# Editing a minibinder against an Arabidopsis OTU domain

The target is the OTU domain of putative OVARIAN TUMOR DOMAIN-containing deubiquitinating enzyme 8 from Arabidopsis thaliana: MMKSDGNCQFRALADQLYQNSDCHELVRQEIVKQNMSLSTNSQWGDEVTLRVAADVYQVKIILITSIKLIPFMEFLPKSQKEPDKVIHMSYLAGIHFNSIYKK

The starting design is an 80-residue minibinder: DELLERFRTMAEEYNNARYGSDDEEMDKVFRVLEPLIQDLANELSDEKFERAMRVIIEFISDPDADVEDAVDEMEEILNQ

The predicted pose of the binder on its target:
């Protein structure tokens, strides 16, 4: 389980991408750099972050949530190329994000 | 087997929670679902895990989903 410190989605991403959840600051910086043109939206901040991450790292992200109305989300890169990797994450609303590791 | 029965129990509880008015019940089920998915990822090949994830996603996304249909699909995957 990832630490609940406001960086949990970035720690989960860093863990999946670099196998080191402490690289979260690097991941945050890359996402913010790509996401500089985004204004504050009415959307989930976490949803925008994951959409940018899918583009930056060319991965498909599958997110399972505890939100009854949105139990599942899929984030695809804008590129027409097939994603190199599928990342599975889970979101317990208001509590934490987790990574699901493949062996 | 143990994974299949954990999936069945989770699916039954998920259906109960999605029709209830108490979000705490969904949180409880989700805390069961997360480690179940992780154990499926650990036990299954990449191909089987992706198939298992599709079964889970279809189940949680369809409010009329039938527990026994999902269990049957998961059993087929686990028995290969």
């Amino acid at each position: 389980m990832m630490k609940s410190d406001g960086n949990c989605q970035f720690r989960a991403l860093a863990d999946q991408l670099y196998q080191n959840s402490d690289c979260h600051e690097l991941v945050r910086q890359e996402i913010v750099k790509q996401n500089m043109s985004l204004s504050t939206n009415s959307q989930w901040g976490d949803e925008v972050t994951l959409r940018v991450a899918a583009d930056v790292y060319q991965v498909k992200i599958i997110l399972i949530t505890s939100i009854k109305l949105i139990p599942f989300m899929e984030f695809l890169p804008k590129s027409q190329k097939e994603p190199d990797k599928v990342i599975h994450m889970s979101y317990l609303a208001g509590i934490h994000f987790n990574s699901i590791y493949k062996k | 087997d143990e994974l299949l029965e954990r999936f069945r129990t989770m699916a039954e509880e998920y259906n109960n929670a999605r029709y209830g008015s108490d979000d705490e019940e969904m949180d409880k089920v989700f805390r069961v679902l997360e480690p179940l998915i992780q154990d499926l990822a650990n036990e299954l090949s990449d191909e089987k895990f992706e198939r298992a994830m599709r079964v889970i996603i279809e189940f949680i996304s369809d409010p009329d989903a039938d527990v026994e249909d999902a269990v049957d699909e998961m059993e087929e995957i686990l028995n290969q």

The site consists mostly of target strands, covered by binder helices 2 and 3. It offers hydrophobic side chains (Ile64, Phe72, Leu92, Ile100), polar ones (His88, Ser90, His96) and loops around Lys68 and Lys102. All structures and binding effects here are computed, and none comes from experiment. Each trial edits the running best and is compared with it.

## Trial 1: What does glycine 20 to serine do?

Predicted binding is essentially unchanged, so the starting design stays. Either residue in this binder loop makes a backbone hydrogen bond to target Lys68, which needs no particular side chain. Elsewhere, binder Ile60 loses touch with target Ile64.

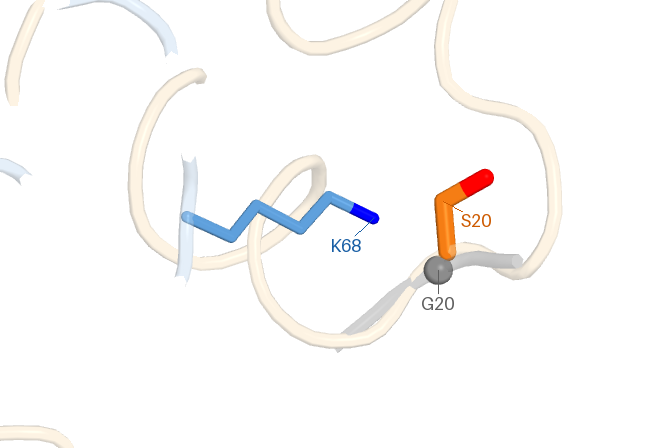
Glycine 20 to serine, with the old residue gray, the new one orange and target Lys68 blue. Only one of the repeated predictions is pictured each time, with dashes for its possible hydrogen bonds; only those that persist from model to model count as bonds in the text.

## Trial 2: What about methionine 53 to tryptophan, isoleucine 60 to phenylalanine and serine 61 to leucine?

The modelled interaction gets much weaker, and the edits are dropped. Beforehand, these helix 3 positions face target His88, Ile64, Pro71 and Phe72. Afterwards, the binder cannot be placed reliably. Enlarging all three side chains may crowd this face, though no single edit can be blamed.

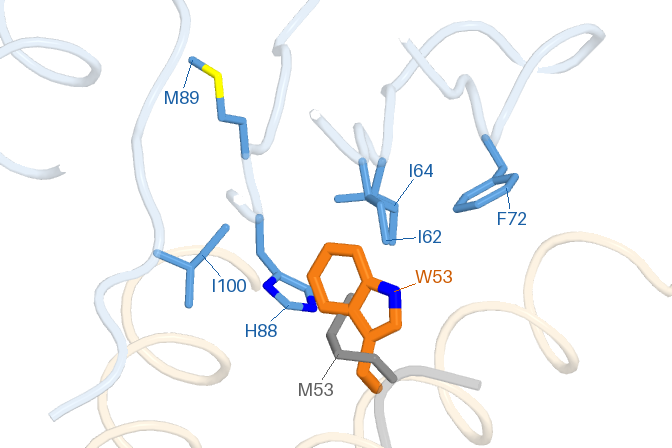
Methionine 53 to tryptophan, with target residues including Ile64, Phe72 and His88.

## Trial 3: How does alanine 41 to valine fare?

This edit is predicted to improve binding and joins the running best. On helix 2, alanine only grazes target Ile100 and Tyr101. Valine rests against both and against Lys102, with which it also makes a backbone hydrogen bond. Binder Asn42 gains a hydrogen bond to the backbone of target Lys103. The branched side chain probably fills spare room and steadies the helix against this loop.

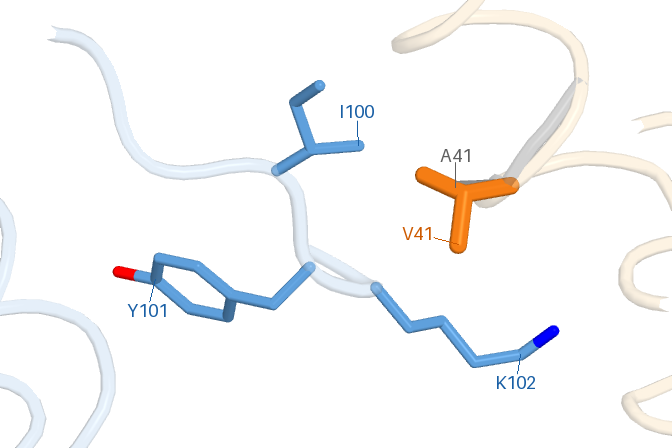
Alanine 41 to valine, with target Ile100, Tyr101 and Lys102.

## Trial 4: What follows from phenylalanine 30 to valine, glutamine 38 to tyrosine and asparagine 42 to glutamate?

Predicted binding is greatly impaired, so the edits are discarded. In the running best, binder Phe30 spreads across target Ile64 to Ser66 and Ser90 to Leu92, while binder Gln38 and Asn42 hydrogen-bond to the target backbone. The edited complex has no dependable arrangement to inspect. Losing the broad aromatic ring is one plausible cause.

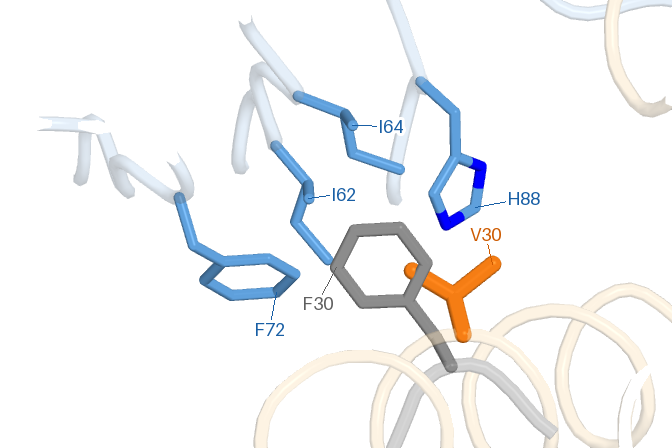
Phenylalanine 30 to valine, with the old binder laid onto the new pose and target Ile62, Ile64, Phe72 and His88 drawn.

## Trial 5: What do phenylalanine 49 to tryptophan, serine 61 to threonine and glutamate 76 to alanine do?

The modelled interaction holds level, and the running best stands. On binder helix 3, Trp49 keeps target His88 and also reaches Ile100, while Thr61 settles against target Phe72. Position 76, on helix 4, has no lasting target contact either way. Added contact does not guarantee a better prediction.

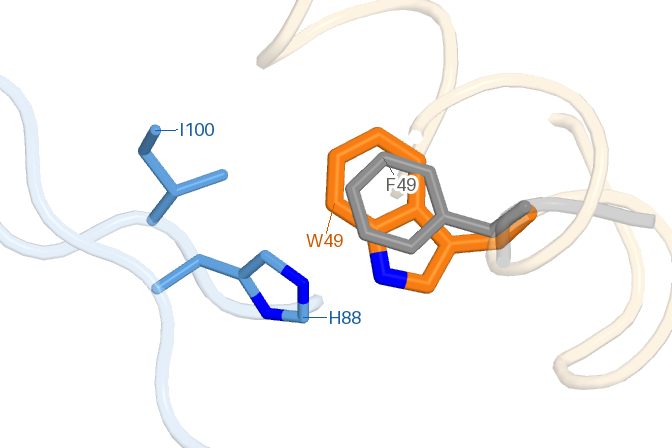
Phenylalanine 49 to tryptophan, with target His88 and Ile100.

## Trial 6: What about aspartate 27 to threonine, phenylalanine 49 to tryptophan and serine 61 to threonine?

Predicted binding hardly moves, and nothing is kept. On binder helix 2, Thr27 still meets target Leu92, and the other edits repeat their contacts from trial 5. Binder Asp23 gains a salt bridge to target Lys68, but binder Val41 loses its contact with target Ile100 and its hydrogen bond to Lys102. These changes may cancel.

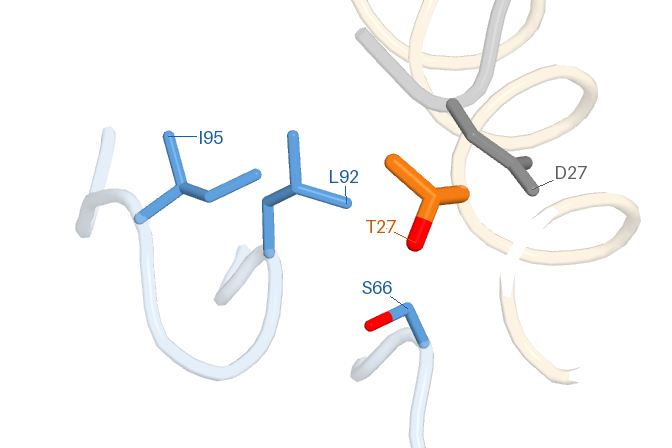
Aspartate 27 to threonine, with target Ser66, Leu92 and Ile95.

## Trial 7: How do glutamine 38 to phenylalanine, asparagine 42 to glutamate and isoleucine 60 to leucine fare?

Together they are predicted to impair binding and are left behind. Binder Phe38 lies against target Asn98 and Ile100, but its ring cannot replace glutamine's hydrogen bond to the Tyr101 backbone. Binder Glu42 keeps the bond to target Lys103 and touches Lys102, while binder Leu60 retains target Pro71 but loses Ile64. Binder Val41 also loses its backbone bond. The new packing apparently fails to repay these losses.

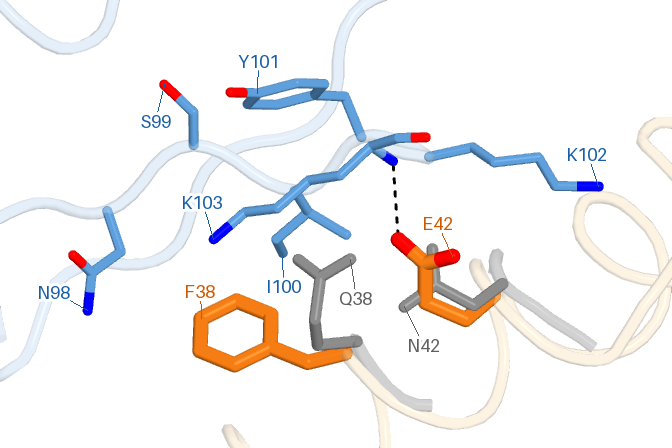
Glutamine 38 to phenylalanine and asparagine 42 to glutamate, with target Asn98 through Lys103.

## Trial 8: What comes of leucine 4 to alanine, methionine 53 to leucine and serine 61 to threonine?

The modelled interaction gets stronger, and all three edits carry forward. Binder Leu53 stays against target His88 without methionine's Ile64 contact, binder Thr61 engages target Phe72, and binder Glu50 gains a hydrogen bond to target His88. Position 4, on helix 1, has no stable target contact. Leucine may fit better beside the histidine, but its effect is not isolated.

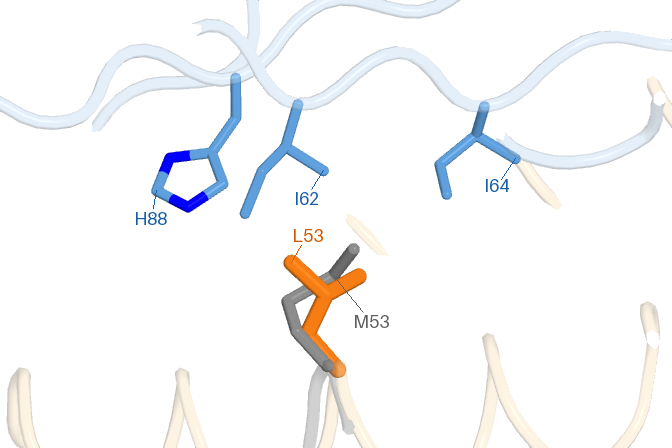
Methionine 53 to leucine, with target Ile62, Ile64 and His88.

## Trial 9: What do alanine 17 to tyrosine, asparagine 42 to aspartate and threonine 61 to leucine do?

They are predicted to impair binding severely and are dropped. Binder positions 17 and 42 keep their hydrogen bonds to target Lys68 and Lys103, and binder Leu61 covers target Pro71 as well as Phe72. The cost may be indirect: on helix 2, binder Glu34 and Val41 lose hydrogen bonds to target Asn98 and Lys102, and binder Gln38 parts from target Lys103.

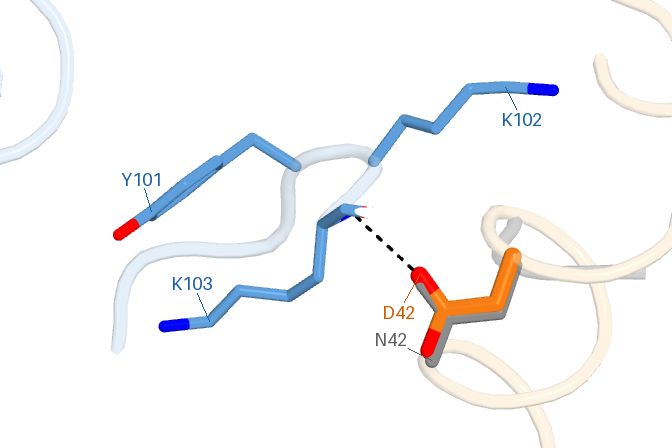
Asparagine 42 to aspartate, with target Tyr101, Lys102 and Lys103.

## Trial 10: What about alanine 17 to isoleucine, glutamine 38 to asparagine and threonine 61 to serine?

The modelled interaction becomes far weaker, leaving the running best in place. Binder Ile17 preserves the backbone bond to target Lys68. Binder Asn38, however, loses the bond to target Tyr101, probably because its amide has a shorter reach. Binder Ser61 only skims target Phe72, and binder Glu34 loses its bond to target Asn98. Any of these losses could contribute.

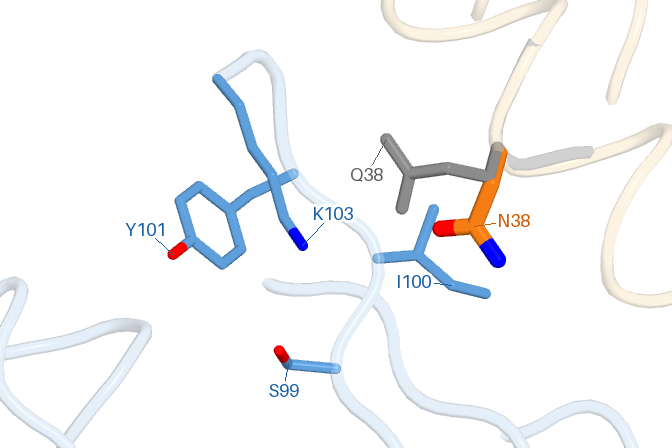
Glutamine 38 to asparagine, with target Ser99, Ile100, Tyr101 and Lys103.

## Trial 11: How do serine 21 to glycine, aspartate 27 to threonine and phenylalanine 30 to methionine fare?

Predicted binding weakens sharply, and none is retained. Binder Met30 misses target Ser90 and Tyr91, and binder Thr27 now only brushes target Leu92. Binder position 21 stays marginal, while the backbone bond to target Lys68 shifts from binder Gly20 to Arg18. Since Thr27 is tolerated in trial 6, suspicion falls on replacing a flat ring with a flexible chain, though a looser loop could also matter.

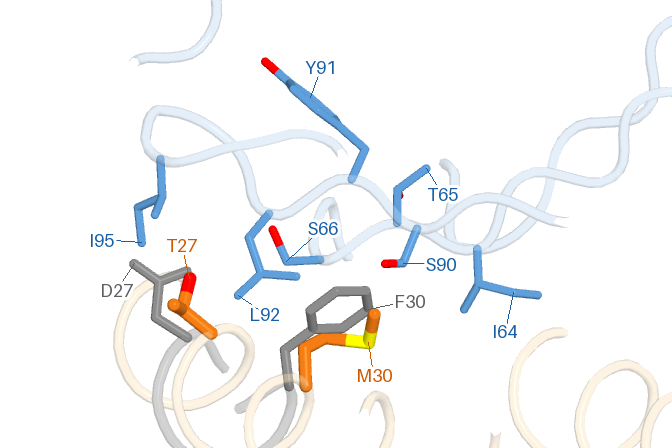
Phenylalanine 30 to methionine and aspartate 27 to threonine, with target residues including Ile64, Ser90, Tyr91 and Leu92.

## Trial 12: What follows from glycine 20 to serine, isoleucine 37 to leucine and phenylalanine 49 to tryptophan?

The set is predicted to improve binding slightly and enters the running best. Binder Ser20 and Leu37 keep their respective target partners, Lys68 and Ile100. Binder Trp49 adds target Ile100, while binder Glu50 loses its bond to target His88. Leucine and tryptophan may enclose that isoleucine more snugly together, but neither earns individual credit.

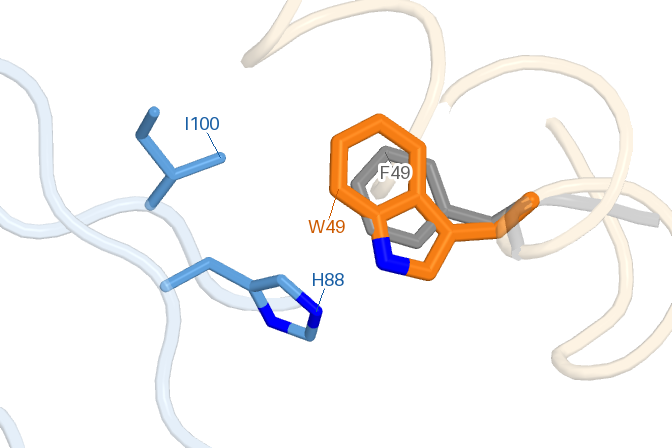
Phenylalanine 49 to tryptophan, beside target His88 and Ile100.

## Trial 13: What does isoleucine 77 to valine do?

The modelled interaction stays about as strong, so isoleucine remains. Neither residue at this helix 4 position consistently touches the target. Binder Asn42 gains a backbone hydrogen bond to target Lys102 without evident benefit.

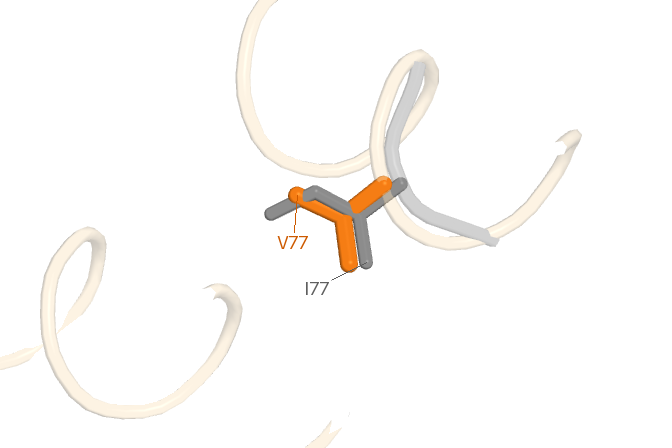
Isoleucine 77 to valine, with no target residue near enough to draw.

## Trial 14: What about valine 41 to alanine, tryptophan 49 to phenylalanine and threonine 61 to serine?

Predicted binding is about the same, and the running best is retained. The smaller side chains loosen contact with target Phe72 and Ile100 through Lys102. Meanwhile, binder Asn42 and Glu50 gain hydrogen bonds to target Lys102 and His88, and binder Leu53 reaches target Ile64. These gains may compensate, suggesting that valine's earlier advantage depends on its surroundings.

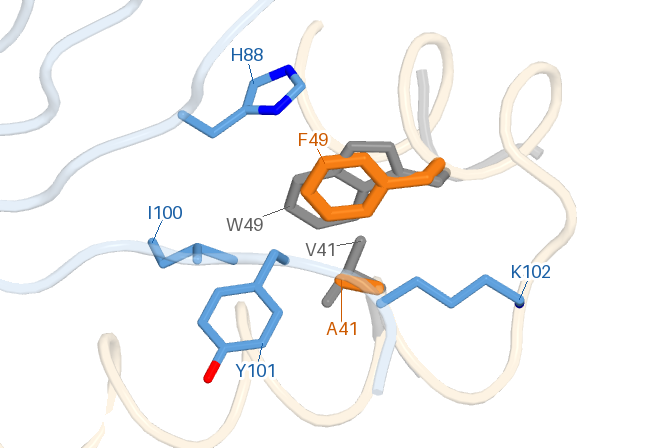
Valine 41 to alanine and tryptophan 49 to phenylalanine, with target His88, Ile100, Tyr101 and Lys102.

## The final design

The overall best comes from trial 12 and carries Ala4, Ser20, Leu37, Val41, Trp49, Leu53 and Thr61. Its interface is modelled with confidence, and its predicted binding is far stronger than the starting design's.

Its sequence is: DELAERFRTMAEEYNNARYSSDDEEMDKVFRVLEPLLQDLVNELSDEKWERALRVIIEFITDPDADVEDAVDEMEEILNQ

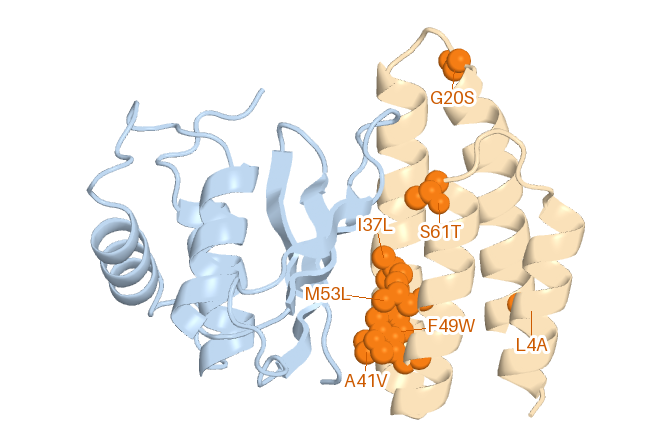
The final complex, with the target pale blue, the binder pale orange and side chains that differ from the start as orange spheres.

## What this target wants from a binder

The predictions favor an aromatic ring at binder position 30, spanning the target patch around Ile64 and Leu92. They also favor polar side chains with enough reach: binder Glu34 bonds to target Ser90, His96 and Asn98, and binder Gln38 and Asn42 bond to the target backbone at Tyr101 and Lys103. Binder positions 17 and 20 hold target Lys68 through backbone bonds.

Around target His88 and Ile100, hydrophobic residues suit binder positions 37, 41, 49 and 53. Valine at 41 is the only edit predicted to help on its own, and either phenylalanine or tryptophan serves at 49. Binder Ile57, Ile60 and Thr61 cover the target's Ile64, Pro71 and Phe72.

The predictions disfavor designs that remove the ring at binder position 30, replace Gln38, or load positions 53, 60 and 61 with bulk. Each warning rests on combined edits, so the share of any single position remains uncertain.